# Tuning a nanobody against a Microvirga dehydrogenase

The target is a dehydrogenase from Microvirga, possibly one domain of it: MSRFNAMQAEACYDQIEQDIIRAYVQLALTPDHADGSRTIRLAQFGAVEVRLSEAPLEDTPPTVPPFWVEIYSYESDSIVDSCGCFEFDEDELSAAVELVIEAQQGQLLH

The starting binder is a nanobody, numbered sequentially along the chain: QVQLQESGGGLVQPGGSLRLSCAASGFTISDYGMSWVRQAPGEGREWVSSITPRRGNTYYADSVKGRFTIARDNVKNTLYLLMDSLKSDDTAVYYCAKGAKNGFPYANYDYWGQGTQVTVSS

Computed backbone of the complex, before any changes:
């Protein structure tokens, strides 16, 4: 793999990571939906939209992550992939970034 | 038509193991959040475990974490709950539940199975 391609891939990873962190901070300022959840759009890639959601506190078991990075498909009108985060620690943030990268790559191959 | 059929329940001694199965038809289980929910006599329903669509991340109630494993076989279109180190407190009817299109994996169920009884007794 060329040095240029490797630099571009790492820059993409870092940008997605920062976008998730920014959205996480902004979510605290976002009004609840009627059901008590909150959602921010992170990105759109072709037919999918990346969202960060916070689940309603009332109905969330304490062992289930309150924050969800979600892949919504416009074609199926459904969440087709997701990963949950408690506090976006290093492992959770890495998993969330990988989810977004996979979604982006899936749309480029179509 | 969506159908969920649980099986594999029974009587087991404390410390024993069981594997529950949930055969799904009418939909592809890897496209939705799937969950196990249990109900002990005289109690409300208690969420046990969930698996997310596609990538299959798993989550567990604190009471079962480390003892139970949710798994999915996409070829057989079947959800499993592998239960180890069973305790009397695990006695319940265990339900398989299908998540809705746009819900959180541990909630927002649109279809349920009829349940399978698990009894842990010496």
């Amino acid at each position: 793999m060329s040095r240029f391609n490797a630099m571009q891939a790492e820059a993409c990873y870092d940008q997605i990571e920062q976008d998730i962190i920014r959205a996480y901070v902004q979510l605290a300022l976002t009004p609840d939906h009627a059901d008590g959840s909150r959602t921010i759009r992170l990105a759109q890639f072709g037919a999918v939209e990346v969202r960060l959601s916070e689940a309603p506190l009332e109905d969330t078991p304490p062992t289930v992550p309150p924050f969800w990075v979600e892949i919504y498909s416009y074609e199926s009108d459904s969440i087709v992939d997701s990963c949950g985060c408690f506090e976006f620690d290093e492992d959770e943030l890495s998993a969330a970034v990988e989810l977004v990268i996979e979604a982006q790559q899936g749309q480029l191959l179509h | 038509q969506v159908q969920l059929q649980e099986s594999g329940g029974g009587l087991v001694q404390p410390g024993g193991s069981l594997r529950l199965s949930c055969a799904a038809s009418g939909f592809t289980i890897s496209d939705y959040g799937m969950s196990w929910v249990r109900q002990a006599p005289g109690e409300g329903r208690e969420w046990v475990s969930s698996i997310t669509p596609r990538r299959g991340n798993t989550y567990y109630a604190d009471s079962v974490k480390g003892r139970f494993t949710i798994a999915r076989d996409n070829v057989k279109n079947t959800l499993y709950l592998l239960m180890d180190s069973l305790k009397s407190d695990d006695t319940a009817v265990y339900y398989c539940a299908k998540g809705a299109k746009n819900g959180f994996p541990y909630a927002n169920y649109d279809y349920w199975g009829q349940g399978t009884q698990v009894t842990v007794s010496s």

All structures and effects described here come from computation, and none has been measured in an experiment.

## CDR1 and the rim of CDR2

Q: Binder D31 only grazes target I79, and binder N57 brushes target S82 and C83. Are the binder mutations D31P and N57R together predicted to raise, lower or preserve binding?

A: They lower predicted binding sharply, so the starting design stays. The variant has no reliable docked arrangement, and such faint original contacts do not explain the loss. Proline may distort CDR1, or the long arginine may crowd the interface.

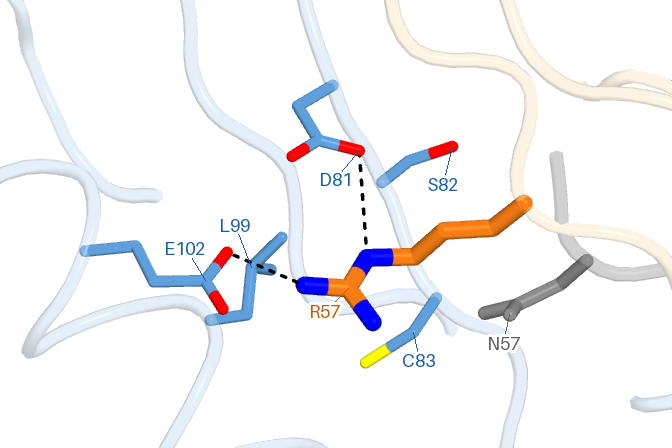
N57R is shown with target D81, S82 and C83, with the old side chain in gray, the new one in orange and target residues in blue. In every panel, a dashed line is a polar contact in that particular model; some don't hold up in repeat predictions, and the text doesn't count them.

## CDR3 and the surface around target W68

Q: Binder F104 lies against target S37, S53, A55, P56 and W68. Binder Y106 touches target T60, P61, V64 and W68 and hydrogen-bonds to T60. For predicted binding, is F104R with Y106F an upgrade or a downgrade?

A: A large downgrade, and neither mutation is kept. No dependable complex emerges. The likelier cause is the charged arginine in a largely nonpolar patch, since Y106F keeps its ring, but the two effects are not separated.

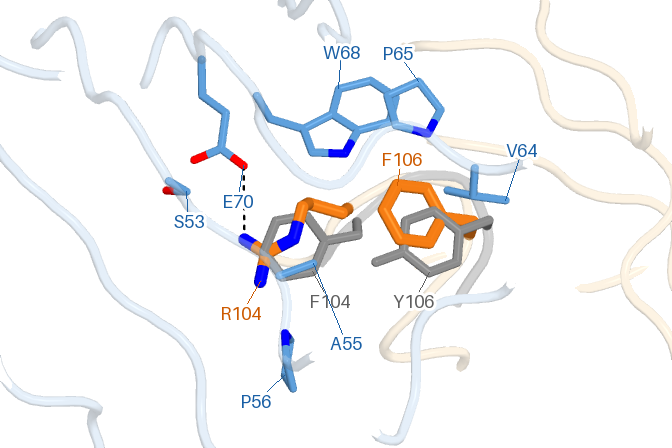
F104R and Y106F appear with target A55, P56, V64 and W68.

Q: Binder R54 rests against target D81, while binder Y106 meets target T60, P61, V64 and W68. Does predicted binding get worse or better with R54A and Y106W?

A: Better, most likely, and this becomes the best design so far. Binder A54 still touches target D81. Binder W106 keeps the tyrosine's neighbours, adds target A55, and trades the hydrogen bond to T60 for one to the backbone of target D59. The larger ring plausibly fills this site better, though R54A may contribute.

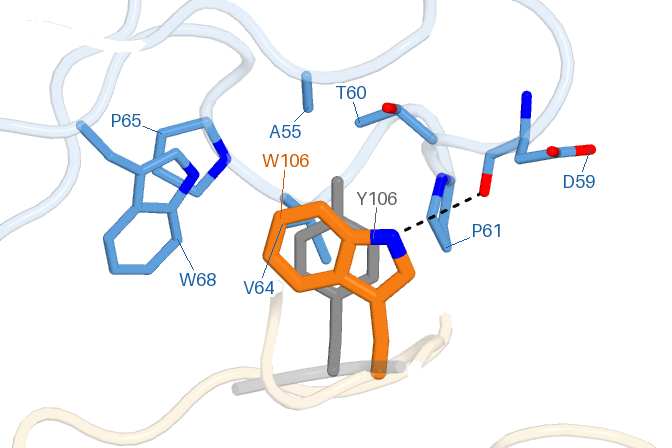
Y106W is shown among target A55, D59, T60, P61, V64 and W68.

Q: Binder K101 touches target S78 and pairs backbone to backbone with target I79. Binder N102 hydrogen-bonds to the backbone of target D77. Is the variant with K101F and N102S predicted to bind more strongly than the best design so far?

A: No, it is predicted to be weaker, and it is set aside. Binder F101 keeps the lysine's contacts and adds target D77, but binder S102 loses the hydrogen bond and merely skims target I79. Removing a positive charge near acidic D77 may matter as much as losing that bond.

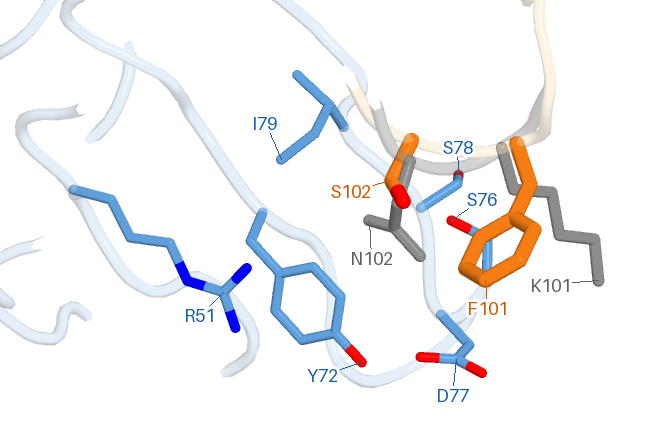
K101F and N102S are drawn with target D77, S78 and I79.

Q: Binder N57 lightly touches target S82 and C83, and binder P105 has no lasting target contact in the best design so far. Do N57S and P105F strengthen predicted binding?

A: Yes, they strengthen it in the prediction, and both are carried forward. Binder F105 settles against target W68, while binder S57 makes no consistent contact. Packing between the two aromatic side chains is the likelier source of the gain, although this variant does not isolate it.

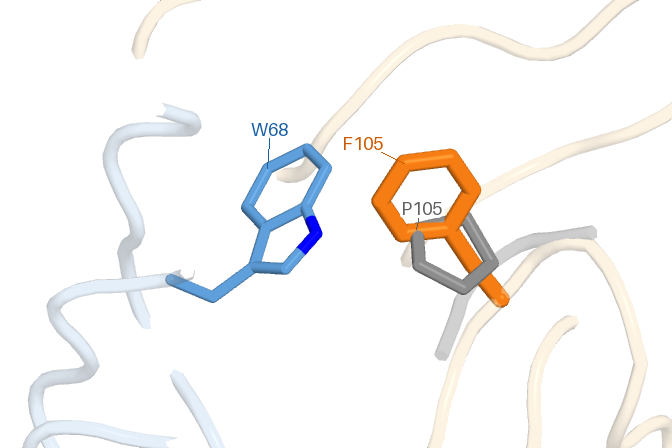
P105F is shown beside target W68.

## CDR2 and CDR3 across the acidic and nonpolar patches

Q: Binder R55 forms salt bridges with target D81 and E102 and touches target L99. Binder F104 occupies the patch around target A55, P56 and W68. How would R55K and F104E change the binder's engagement with the target?

A: They greatly weaken predicted engagement and are dropped. The binder cannot be placed with confidence. Lysine keeps the charge but may not span two carboxylates as arginine does, and glutamate would pay a price for shedding water in the phenylalanine's site.

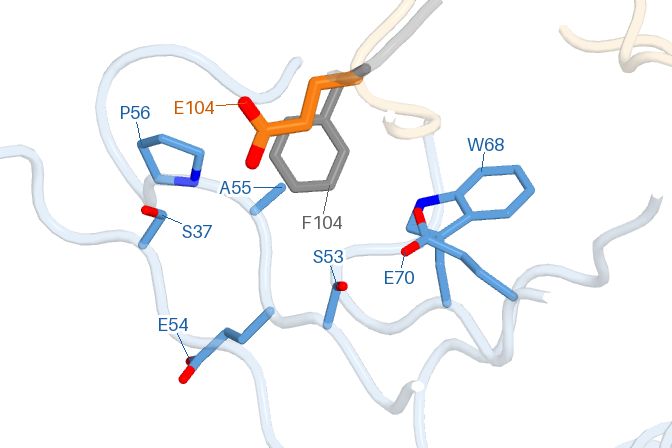
F104E appears with target S37, S53, A55, P56 and W68.

Q: Binder A54 touches target D81, and binder Y59 covers target V64, P65 and W68. Binder K101 runs along target D77 to I79, and binder F104 sits by target A55 and P56. Are A54M, Y59L, K101S and F104M predicted to raise, lower or preserve binding?

A: They lower predicted binding steeply, and none is kept. With no trustworthy complex and four mutations at once, the cause is uncertain. Losing two broad aromatic surfaces around target W68 is one reasonable explanation.

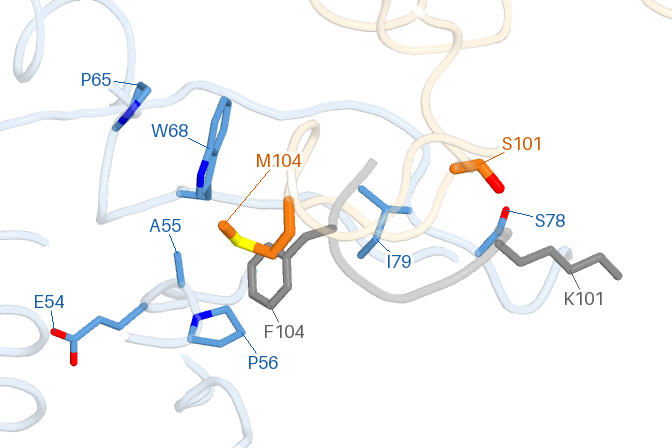
F104M and K101S are shown with target A55, P56, W68, S78 and I79.

Q: Binder I29 makes no regular target contact. Binder W106 touches target A55, T60, P61, V64 and W68 and hydrogen-bonds to the backbone of target D59. For predicted binding, is I29V with W106F an upgrade or a downgrade?

A: Neither; it is a sideways move, and the best design so far stands. Binder V29 stays out of contact, and binder F106 keeps the packing without the hydrogen bond. Elsewhere, binder N102 gains a hydrogen bond to target R51, and binder F104 reaches target E54. Ring packing seems more important than the lost bond, though these additions may compensate.

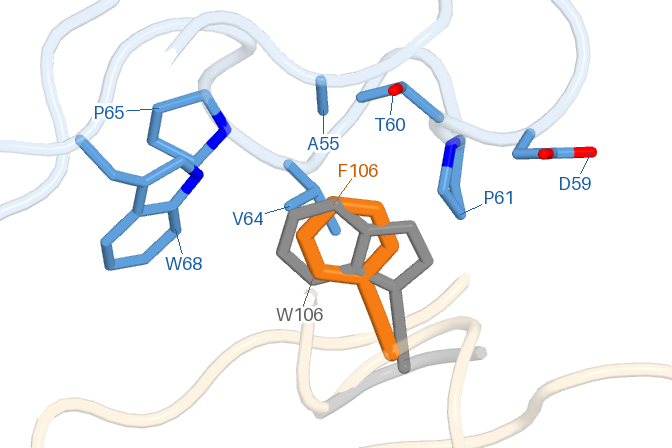
W106F is drawn among target A55, D59, T60, P61, V64 and W68.

Q: Binder T52 leans on target W68, and binder W106 lines the target loop from D59 to V64. Does predicted binding get worse or better with T52W and W106K?

A: Much worse, most likely, so both are discarded. No convincing bound arrangement is found. Lysine probably cannot replace a flat ring against this loop, and tryptophan may be too bulky for the threonine's space.

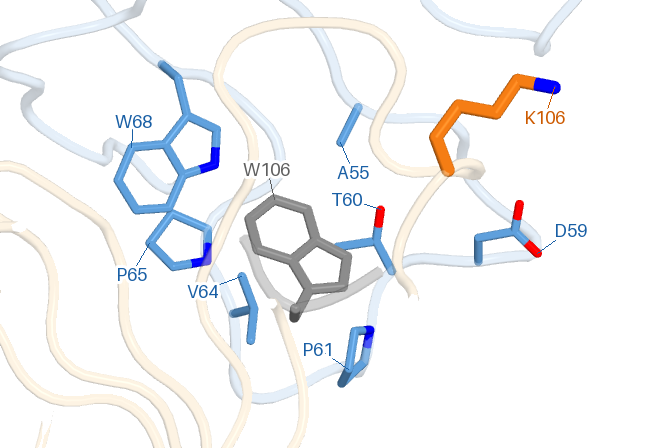
W106K is laid onto the earlier design's pose, with target D59, T60, P61, V64 and W68.

Q: Binder P53 and A54 touch target V80 and D81, respectively. Binder K101 follows target D77 to I79, and binder W106 lies against target P61, V64 and their neighbours. Is the variant with P53Y, A54K, K101Q and W106Q expected to bind more strongly than the best design so far?

A: No, it is expected to be far weaker and is not retained. Its position on the target is uncertain, so contacts offer no explanation. Losing the aromatic ring at binder position 106 is again a suspect, but any of the other mutations could contribute.

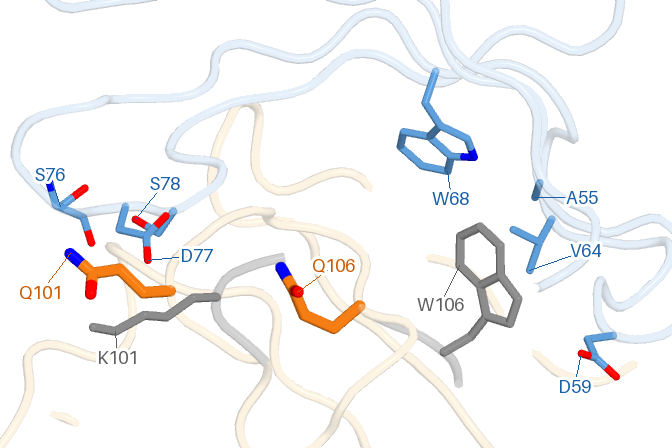
W106Q and K101Q are overlaid on the earlier design's pose, with target D59, V64, W68, D77 and S78.

## The target strand at D81 and the loop at P56

Q: Binder P53 touches target V80, and binder A54 touches target D81. Binder N102 hydrogen-bonds to the backbone of target D77, while binder A107 has no stable partner. How would P53V, A54R, N102G and A107L change engagement with the target?

A: They strengthen predicted engagement, and all four enter the best design so far. Binder V53 touches both target V80 and D81, and the restored binder R54 now forms a salt bridge with D81. Binder L107 reaches target P56 and D59. The added packing and charge pairing probably outweigh the hydrogen bond that binder G102 gives up, though no single mutation can take the credit.

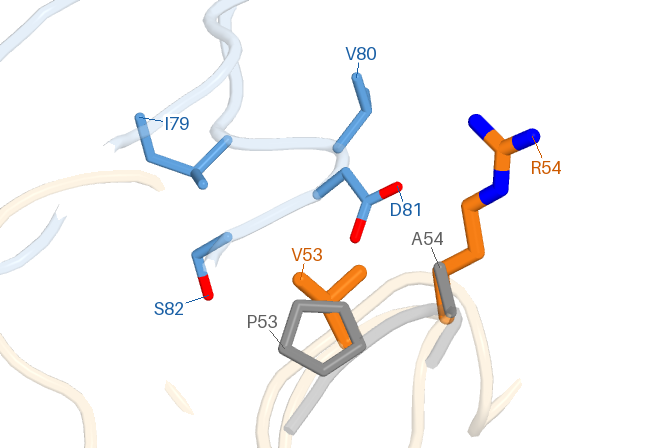
P53V and A54R are shown with target I79, V80, D81 and S82.

Q: Binder R55 lies against target L99 and makes salt bridges to target D81 and E102. Binder K101 touches target S78. How would R55L and K101S change engagement?

A: They weaken predicted engagement severely and are left behind. Binder L55 only brushes target D81 and S82, whereas binder S101 still touches target S78. The lost salt bridges are the probable cause, since leucine has nothing to offer the acidic pair.

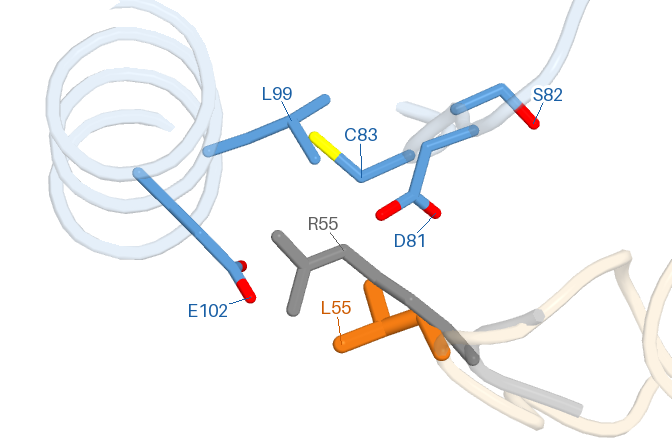
R55L appears with target D81, S82, L99 and E102.

Q: Binder V53 touches target V80 and D81, and binder F104 now rests on target S37 and S53 to P56. Are V53K and F104M predicted to raise, lower or preserve binding?

A: They lower predicted binding by a wide margin, and neither is adopted. There is no reliable complex to inspect. Methionine is nonpolar but lacks the rigid, flat face this site may need, and lysine may sit poorly on target V80 despite the neighbouring acid.

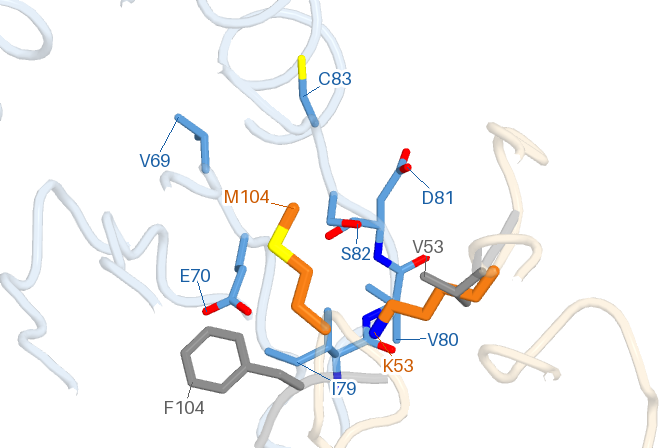
F104M and V53K are placed on the earlier design's pose, with target E70, V80 and D81.

Q: Binder F105 touches target W68, and binder L107 touches target P56 and D59. For predicted binding, is F105P with L107A an upgrade or a downgrade?

A: A downgrade, so the binder keeps F105 and L107. Neither restored starting residue holds a contact with the target. At least one of the larger side chains evidently helps, probably by extending the packed surface of CDR3.

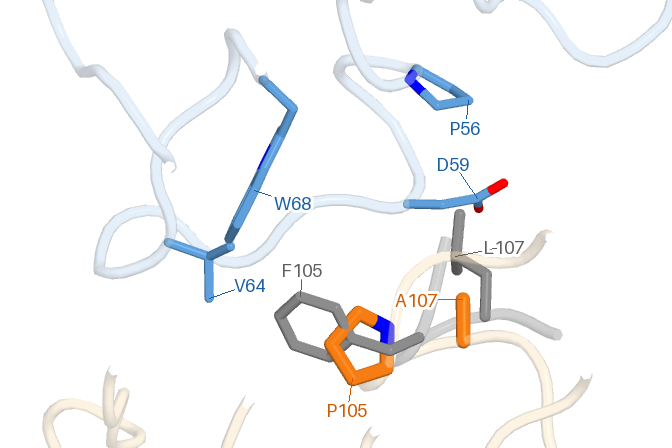
L107A and F105P are drawn with target P56, D59, V64 and W68.

## The aromatic contacts and their neighbours

Q: Binder Y59 covers target V64, P65 and W68, and binder F104 meets target S37 and S53 to P56. Does predicted binding get worse or better with Y59H and F104L?

A: Far worse, most likely, and the best design so far is unchanged. The variant finds no well-defined placement. Histidine is smaller than tyrosine and leucine lacks a flat ring, so packing may suffer at either site.

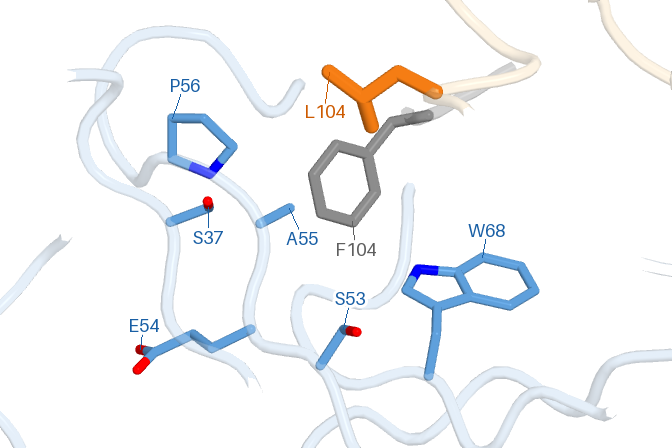
F104L is superimposed on the earlier design's pose, with target S37, S53, E54, A55 and P56.

Q: Binder V53 touches target V80 and D81, and binder F104 touches target S37 and S53 to P56. Binder S57 and N108 have no persistent target contacts. Is the variant with V53P, S57D, F104Y and N108P predicted to bind more strongly than the best design so far?

A: No, it is predicted to be much weaker and is rejected. Binder P53 only grazes target D81, and binder Y104 exchanges target S53 and E54 for W68. Binder D57 and P108 remain without steady partners. Binder R55 also loses its salt bridge to target E102, and binder L107 loses target P56. Such scattered losses suggest that both loops shift, perhaps because of the prolines or the added hydroxyl.

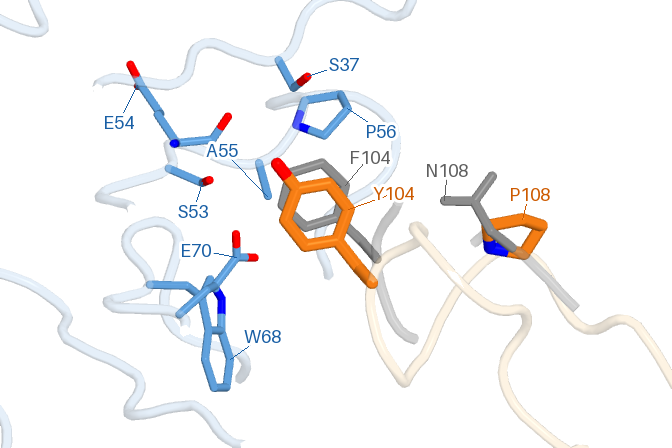
F104Y and N108P appear with target S37, S53, E54, A55, P56 and W68.

Q: Binder R54 forms a salt bridge with target D81. Binder W106 touches target A55, T60, P61, V64 and W68 and hydrogen-bonds to the backbone of target D59. Do R54L and W106Y strengthen predicted binding?

A: No, predicted binding gets far weaker, and neither is kept. Binder L54 touches target D81 without pairing charges. Binder Y106 hydrogen-bonds to target T60 but loses A55, W68 and the D59 bond. Phenylalanine earlier held target A55 and W68 without that bond, so the lost packing and salt bridge look like the main costs.

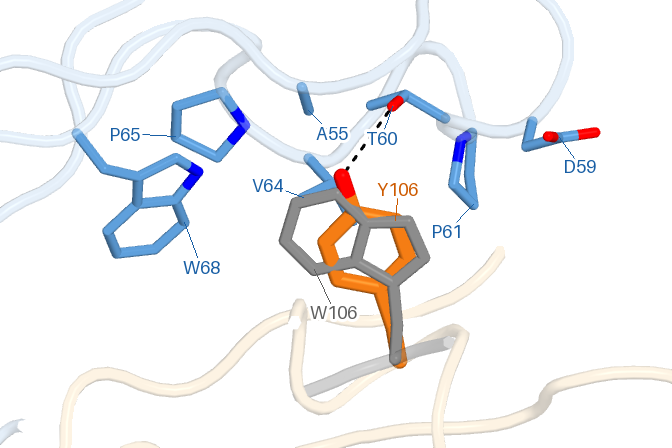
W106Y is shown among target A55, D59, T60, P61, V64 and W68.

Q: Binder G103 just skims target E70, and binder F104 lies on target S37 and S53 to P56. How would G103Y and F104I change engagement with the target?

A: They greatly weaken predicted engagement and are not carried forward. Binder Y103 makes only glancing contact with target D35, and binder I104 leaves its patch for target W68 and E70. Binder K101 gains a hydrogen bond to the backbone of target S76, while binder W106 loses its bond to target D59. Replacing both a flexible glycine and a flat ring probably reshapes CDR3.

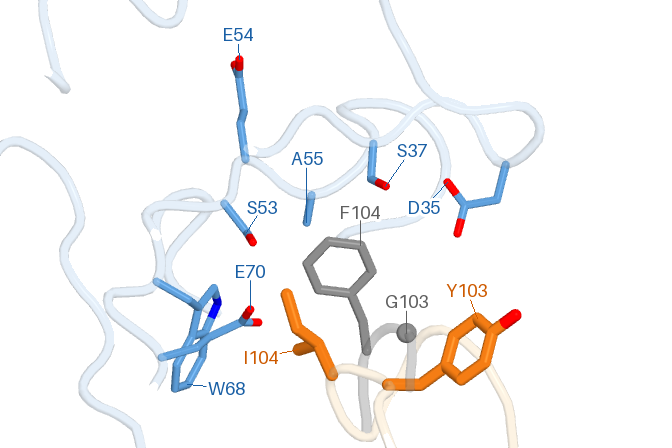
F104I and G103Y are drawn with target D35, S37, S53, W68 and E70.

## The whole interface

The best design overall carries P53V, N57S, N102G, P105F, Y106W and A107L. It is predicted to bind far better than the starting design, and its interface is modelled with confidence.

Final sequence: QVQLQESGGGLVQPGGSLRLSCAASGFTISDYGMSWVRQAPGEGREWVSSITVRRGSTYYADSVKGRFTIARDNVKNTLYLLMDSLKSDDTAVYYCAKGAKGGFFWLNYDYWGQGTQVTVSS

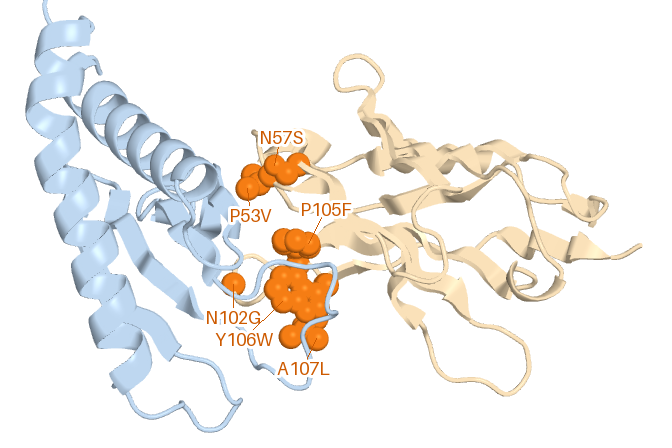
The final complex shows the target in pale blue and the binder in pale orange, with side chains that differ from the start as orange spheres.

## What this target wants from a binder

The predictions favor a run of large nonpolar side chains in CDR3. Binder F104 covers target S37 and S53 to P56, binder F105 meets target W68, and binder L107 reaches target P56 and D59. Binder position 106 suits tryptophan or phenylalanine, both of which reach target A55 where tyrosine does not.

In CDR2, they favor arginine at binder position 55 to bridge target D81 and E102. Binder V53 and R54 add packing and another salt bridge at target D81, although alanine also appears at 54 in one improved variant. Binder W47, T52 and Y59 supply further packing around target P61, V64 and W68, and the backbone of binder Y60 hydrogen-bonds to target T63.

The predictions argue against replacing binder F104 or R55, even conservatively, against lysine or glutamine at 106, and against shrinking 105 and 107 together. Every variant that replaces binder K101 also fares worse. Because mutations always come in groups here, these preferences are inferences from recurring patterns.